Interviewer: The target is the flagellar protein FliJ from Planctomycetaceae: MKKFQFQFESVLKMRCHKRGLCRQLLGEVIQTDQRLKQQKRNLEELRTKQFQEIRIRQSKGAVDIDGTSSLRFYAGQLQAQIQTLIANRKIVEKQIHACRQALASAEQEVKAMEKLSDKHREQFLYEQNKRESFELEETWAATQQMRVLR

The starting design is a 68-residue minibinder: MRRRRDDDDELEERDMRYWDKAFGKYIRALEQFLSPQDSGGGPDDTDKALRALTNALESLLAALRASA

This is the structural model for those sequences.
Amino acid sequence: MKKFQFQFESVLKMRCHKRGLCRQLLGEVIQTDQRLKQQKRNLEELRTKQFQEIRIRQSKGAVDIDGTSSLRFYAGQLQAQIQTLIANRKIVEKQIHACRQALASAEQEVKAMEKLSDKHREQFLYEQNKRESFELEETWAATQQMRVLR
Amino acid sequence: MRRRRDDDDELEERDMRYWDKAFGKYIRALEQFLSPQDSGGGPDDTDKALRALTNALESLLAALRASA
């Protein structure tokens, strides 16, 4: 009994490996963007706390020039970091798009090889069935000749 | 016809090893970018780490495309 053997199996294996790497890569870049989102939220919360502290000091009529100047400097530092994160996220968003395109291409390459494998399997089974039908006809014809000769 | 897969297998295994090495470089760059390491650096060090990560990603994508 012959088994079907796909002649491009190593190419299919390579394309599946590529698809796996593209899937993992996309996941890593998405996770990076999620980390940047969280870092931005953390900095925004800290900035909000600095503004609230400044408002509390002003509402009490207390004036601490050195303390207020330190809070304003820190808030400026936070704002600069937030702007950097916004810019970095735009870069990472482009990376996500590129990784999605790479994954889509890798998926199509795998699907193409799988369709080719299915087509070759169908042809193999058709030829095997055709051969078996021919062999049954020869056996049946030989059996009929034996009965006649008796 | 020819069932010449031995040479193709070797080239494909070489390509997969190359992809795995490039992916490893990307992961190491990612670990550095995500590290909470206090090296005394500020936003400039974060920007440098992101640029290194971007370069590693672009190199990896180029490697994956070139084997098509």

Where does it sit?

Designer: Its two helices lie along a helical face of FliJ. Binder helix 1 runs from target S10 to L36, past M14, L21 and L25. Helix 2 reaches target N88, Q95 and C99, and also meets K18 and L25. All the structures and binding effects here come from prediction, with no laboratory measurement behind them.

Interviewer: What does R5P/P43G do to the binder?

Designer: That design ranks worse than the start. Position 5 has no steady target contact as either residue. Binder P43, in helix 2, loses its faint touch on target Q81, and binder L57 leaves target C99. Moving prolines can alter backbone shape, but neither substitution can be singled out.

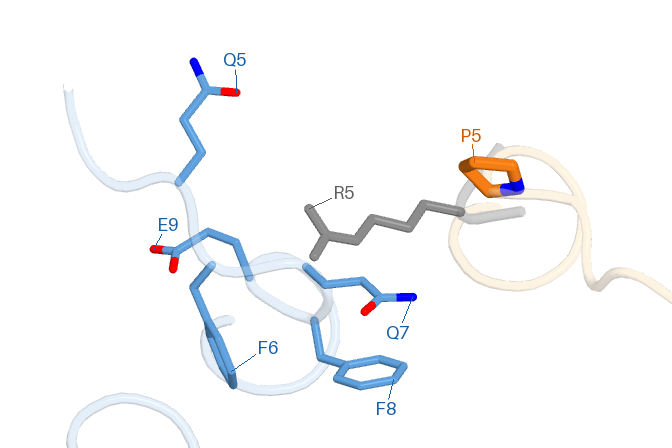
R5P near target F6, Q7 and F8, with the old side chain gray, the new one orange and target residues blue. In every panel, a dashed line is a polar contact in that particular model; the description keeps to bonds found in a majority of the models.

Interviewer: And F33L, in helix 1?

Designer: It is expected to be a much weaker binder. The phenylalanine rests against target T32 and L36, whereas leucine only grazes T32. Leucine is still hydrophobic, so the likely problem is its shorter reach and smaller surface.

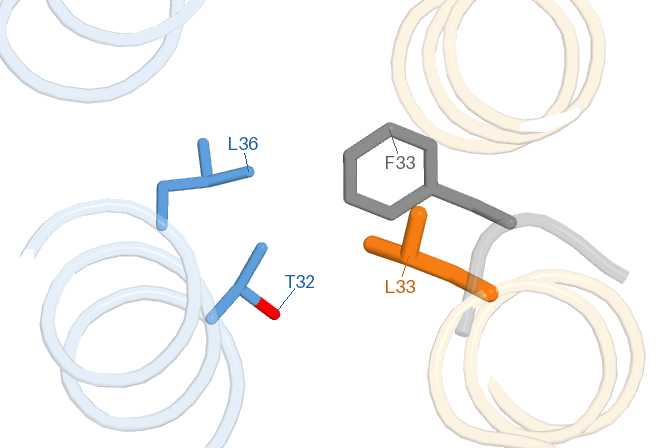
F33L beside target T32 and L36.

Interviewer: How does L61Y fare in helix 2?

Designer: It ranks far lower. The leucine lightly brushes target L25, A98 and A102, and with tyrosine the complex has no reliable placement. A large ring with a hydroxyl may not fit this nonpolar spot.

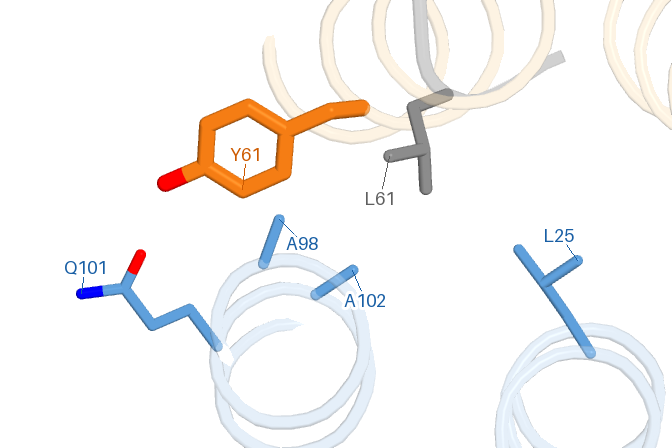
L61Y among target L25, A98, Q101 and A102.

Interviewer: What about L64A, further along that helix?

Designer: This is predicted to weaken binding greatly. Binder L64 lies against target K18 and shares a backbone hydrogen bond with it. With alanine, the binder's position becomes uncertain. Lysine's long carbon chain offers a greasy surface, which leucine plausibly covers better.

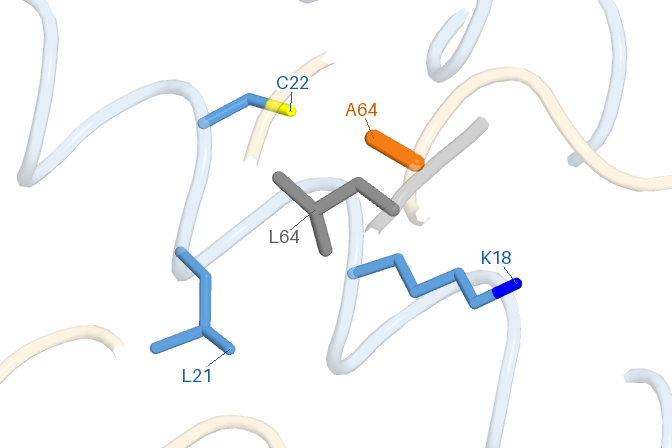
L64A near target K18, L21 and C22.

Interviewer: Back in helix 1, what happens with M16I?

Designer: The design ranks about level with the start, which remains the running best. Isoleucine meets target M14 and H17 just as methionine does, although binder W19 slips off target L21. Either hydrophobic shape seems to serve.

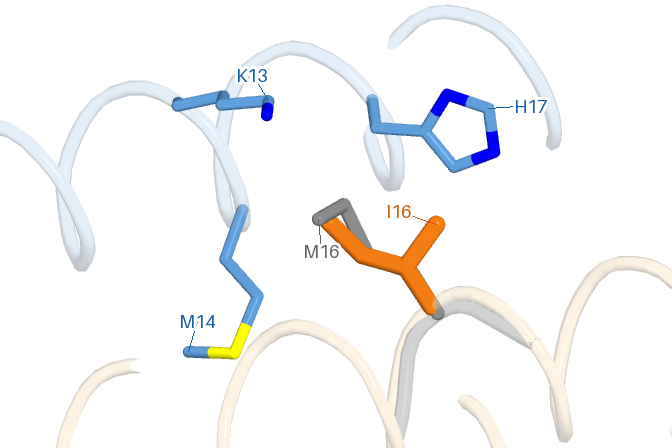
M16I beside target K13, M14 and H17.

Interviewer: What comes of I27L/Q37V?

Designer: It ranks better and becomes the running best. Binder residue 27 leans on target E28 before and after, and residue 37 has no steady target contact in either form. The contacts leave the gain unexplained. Leucine does favor helices more than isoleucine, but the credit belongs to the pair.

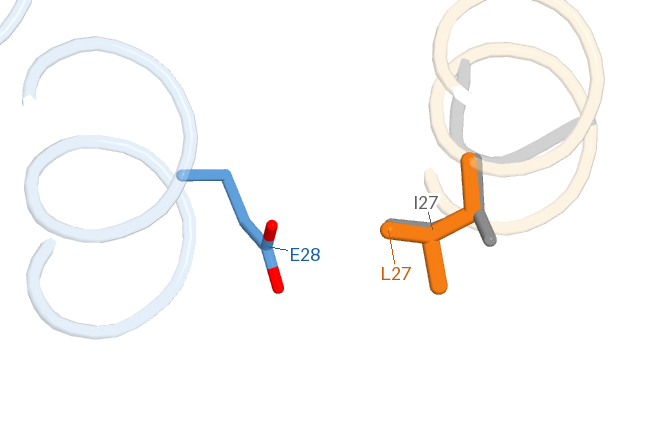
I27L next to target E28.

Interviewer: With those carried forward, what does E12M do?

Designer: It is predicted to weaken binding sharply. Binder E12, in helix 1, sits against target S10, V11 and M14, while methionine just skims K13. Binder D9 loses its hydrogen bond to target S10, and binder M16 and F23 lose target M14 and L21, respectively. Binder F33 gains target N88. The pattern suggests that the whole helix shifts.

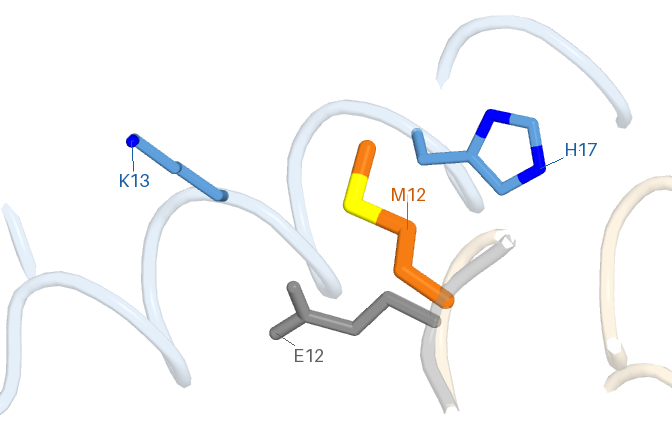
E12M near target K13 and H17, with the old binder laid onto the new pose.

Interviewer: And S67V, near the end of helix 2?

Designer: That design ranks far worse than the running best. The serine has no steady target contact, yet with valine the model cannot settle on a bound arrangement. The contacts offer no explanation.

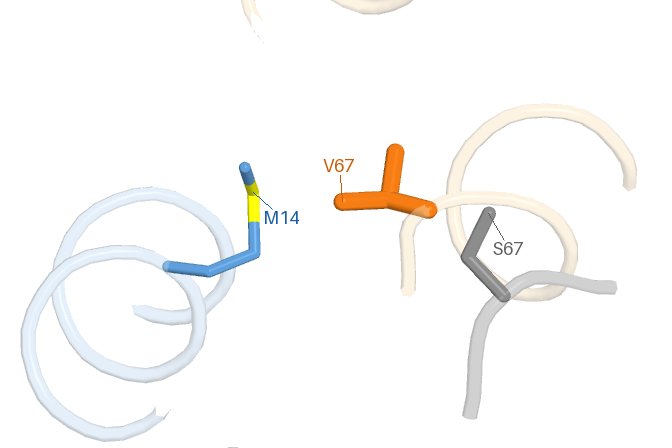
S67V with target M14.

Interviewer: What about D47A, in the same helix?

Designer: Its rank is essentially unchanged, and the running best stays. Neither aspartate nor alanine holds a contact with the target, so the charge here appears dispensable.

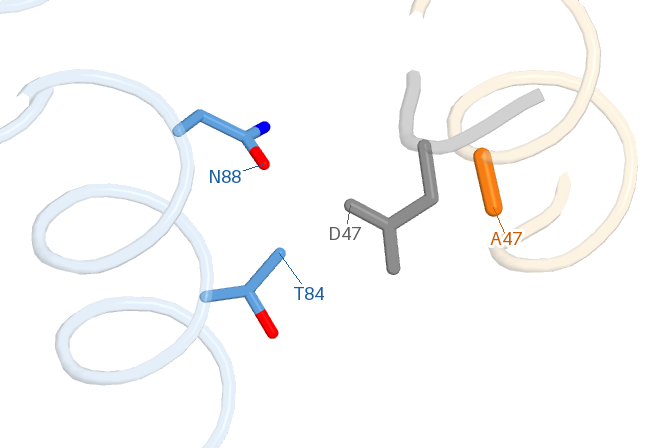
D47A near target T84 and N88.

Interviewer: How does L60F turn out?

Designer: It is expected to be a stronger binder, and becomes the running best. Leucine at this helix 2 position reaches target L25, while phenylalanine spans both L21 and L25. The broader ring probably buries more of that hydrophobic patch. Farther away, binder V37 gains a backbone hydrogen bond to target Q39.

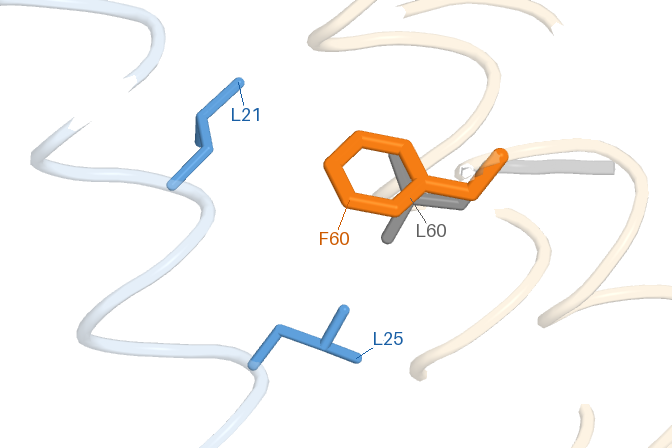
L60F beside target L21 and L25.

Interviewer: On that background, what does L30Y/L34V give?

Designer: It ranks lower. In helix 1, Y30 trades leucine's packing against target E28 and T32 for a hydrogen bond to R35, and V34 still lies against target R35. Binder L27 loses target E28, and binder V37 loses target L36 and its bond to Q39. Binder Y26 and P43 pick up target E28 and Q81, respectively. These gains apparently fail to repay the losses, though the two substitutions cannot be separated.

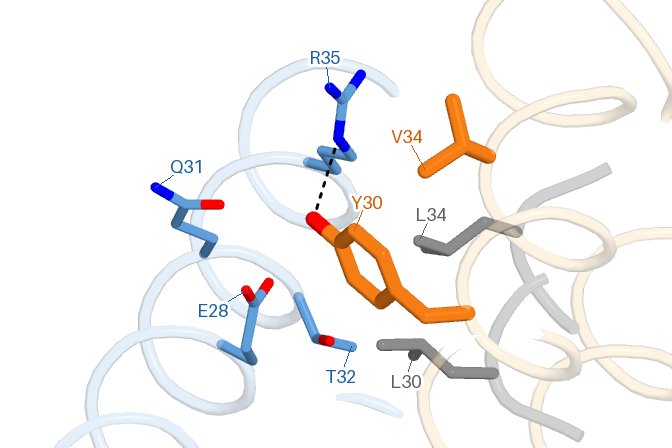
L30Y/L34V around target E28, Q31, T32 and R35.

Interviewer: What happens with F23L?

Designer: A large weakening of binding is predicted. Binder F23, midway along helix 1, covers target L21, Q24 and L25, and leucine keeps only Q24. Binder W19 picks up target L21, but that apparently cannot replace a ring lying across both leucines.

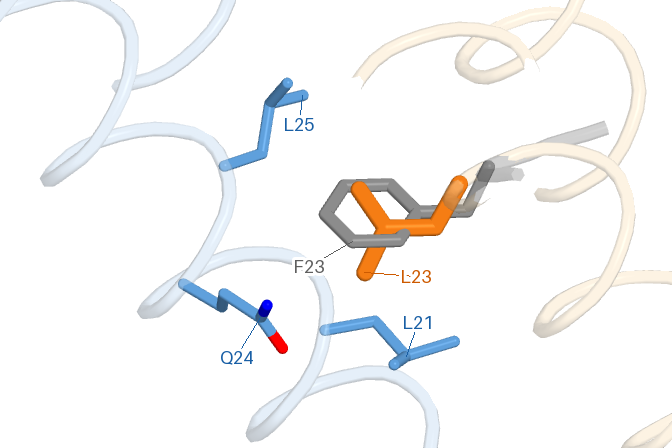
F23L facing target L21, Q24 and L25.

Interviewer: And F23Y?

Designer: It ranks about the same as the running best, which keeps F23. Tyrosine preserves the contacts with target L21, Q24 and L25. Taken with the leucine result, this suggests that the aromatic ring matters and an added hydroxyl is tolerated.

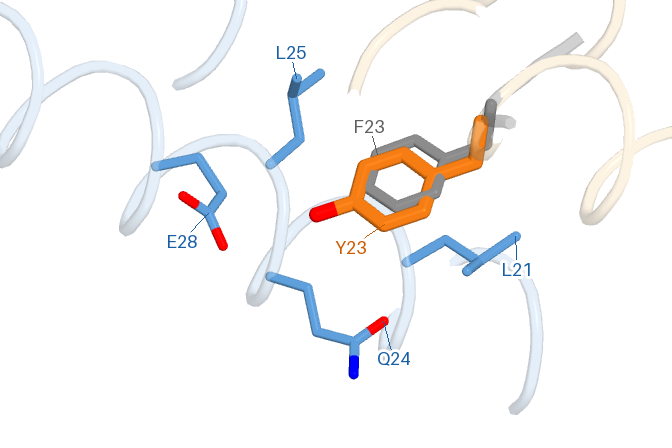
F23Y facing target L21, Q24, L25 and E28.

Interviewer: What does T54S/L61V do in helix 2?

Designer: The pair ranks much lower. Serine retains threonine's hydrogen bond to target Q95. Valine loses leucine's light contacts with target L25, A98 and A102, and binder V37 loses its bond to target Q39. That points toward position 61, although a cost from serine cannot be excluded.

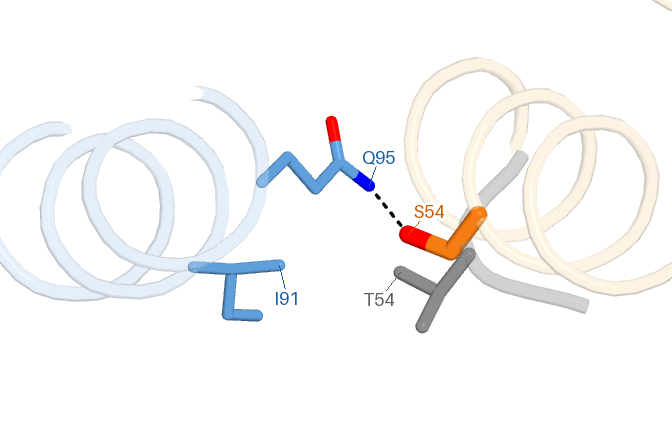
T54S near target I91 and Q95.

Interviewer: And Y26V/F33M, in helix 1?

Designer: This design is expected to be a far weaker binder. Binder Y26 ordinarily lies against target L25, and binder F33 against target T32 and L36. With both rings gone, no dependable complex emerges. Lost hydrophobic surface is a reasonable guess, but each substitution's share is unknown.

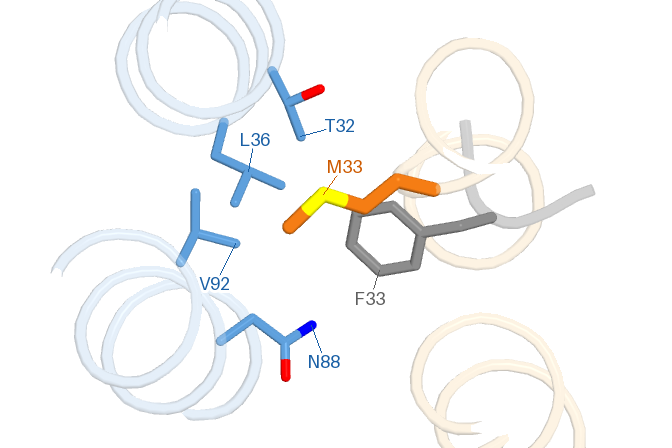
F33M near target T32, L36, N88 and V92, with the variant laid onto the earlier design's pose.

Interviewer: What about L61A?

Designer: It ranks far below the running best, and the binder has no trustworthy position on the target. Alanine may leave a gap where leucine approaches target L25, A98 and A102. Shrinking this side chain seems to suit the site no better than enlarging it.

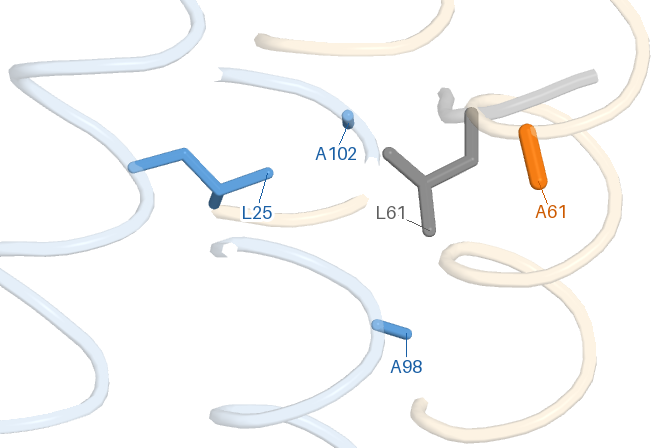
L61A among target L25, A98 and A102.

Interviewer: And L61Q?

Designer: Binding is predicted to weaken greatly. Glutamine brushes target A98, C99 and A102 but misses L25. It is near leucine in size, yet brings a polar amide into nonpolar surroundings. Across the variants, position 61 seems to need both leucine's shape and its hydrophobicity, perhaps partly to brace the binder's own helices.

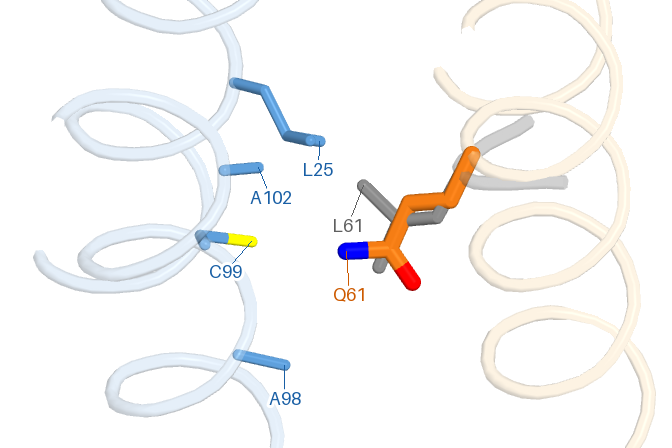
L61Q among target L25, A98, C99 and A102.

Interviewer: What does E12A/L64A do?

Designer: It ranks worse. Binder A12 keeps target S10 and M14 but loses V11, while binder A64 retains both the packing and the backbone bond with target K18. Binder V37 loses target L36 and Q39, and binder L50 loses target I91, although binder D20 and Y26 gain packing against target H17 and E28, respectively. The drop is milder than for L64A alone, but the background differs, so E12A cannot be called a rescue. It also shows that the K18 contact does not require leucine, so that contact cannot fully explain the earlier result.

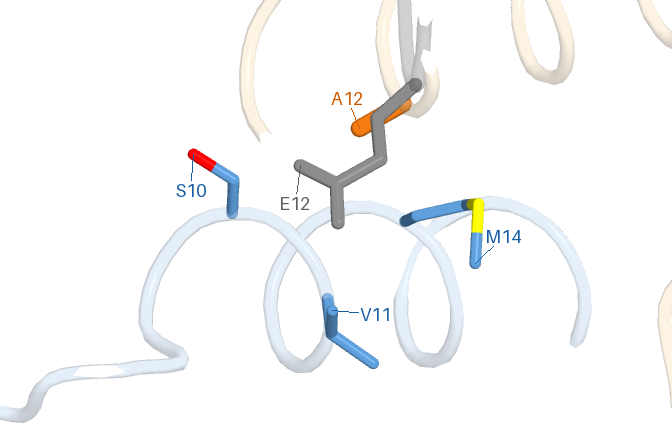
E12A beside target S10, V11 and M14.

Interviewer: Which design is best overall?

Designer: The one carrying I27L/Q37V/L60F. It ranks far higher than the start, and its interface is predicted with confidence: MRRRRDDDDELEERDMRYWDKAFGKYLRALEQFLSPVDSGGGPDDTDKALRALTNALESFLAALRASA

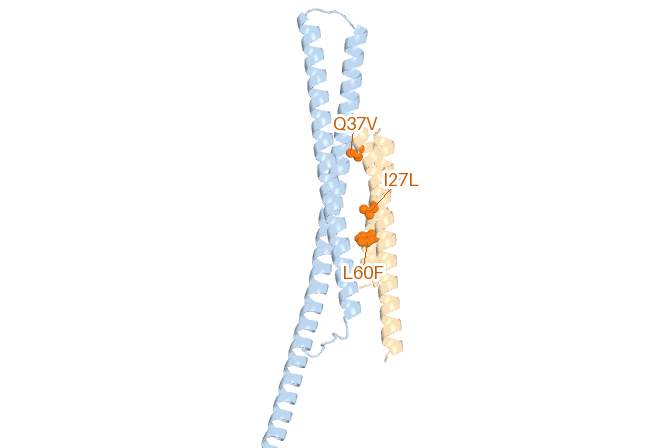
The whole final complex, with the target pale blue, the binder pale orange and side chains that differ from the start as orange spheres.

Interviewer: What does this target want from a binder?

Designer: The predictions favor broad hydrophobic cover of target L21 and L25, using an aromatic ring at binder position 23 and phenylalanine at 60, with binder Y26 and L57 alongside. They favor phenylalanine at 33 against target T32 and L36, leucine at 61 and 64, and glutamate at 12 beside target S10, V11 and M14. Binder L27 and V37 are favored as a pair, and L30 and L34 are preferred to the combination tried there.

Polar contacts border this core in the final model. Binder D9, D20 and T54 hydrogen-bond to target S10, H17 and Q95, respectively, and binder D38 forms a salt bridge with target R35, though their individual worth is untested. Binder positions 16 and 47 tolerate the substitutions tried.

The predictions argue against shrinking the rings at 23 and 33, changing the size or polarity of L61, and placing methionine at 12, alanine at 64 or valine at 67. As L61 and S67 show, a residue with little or no target contact is not necessarily free to change.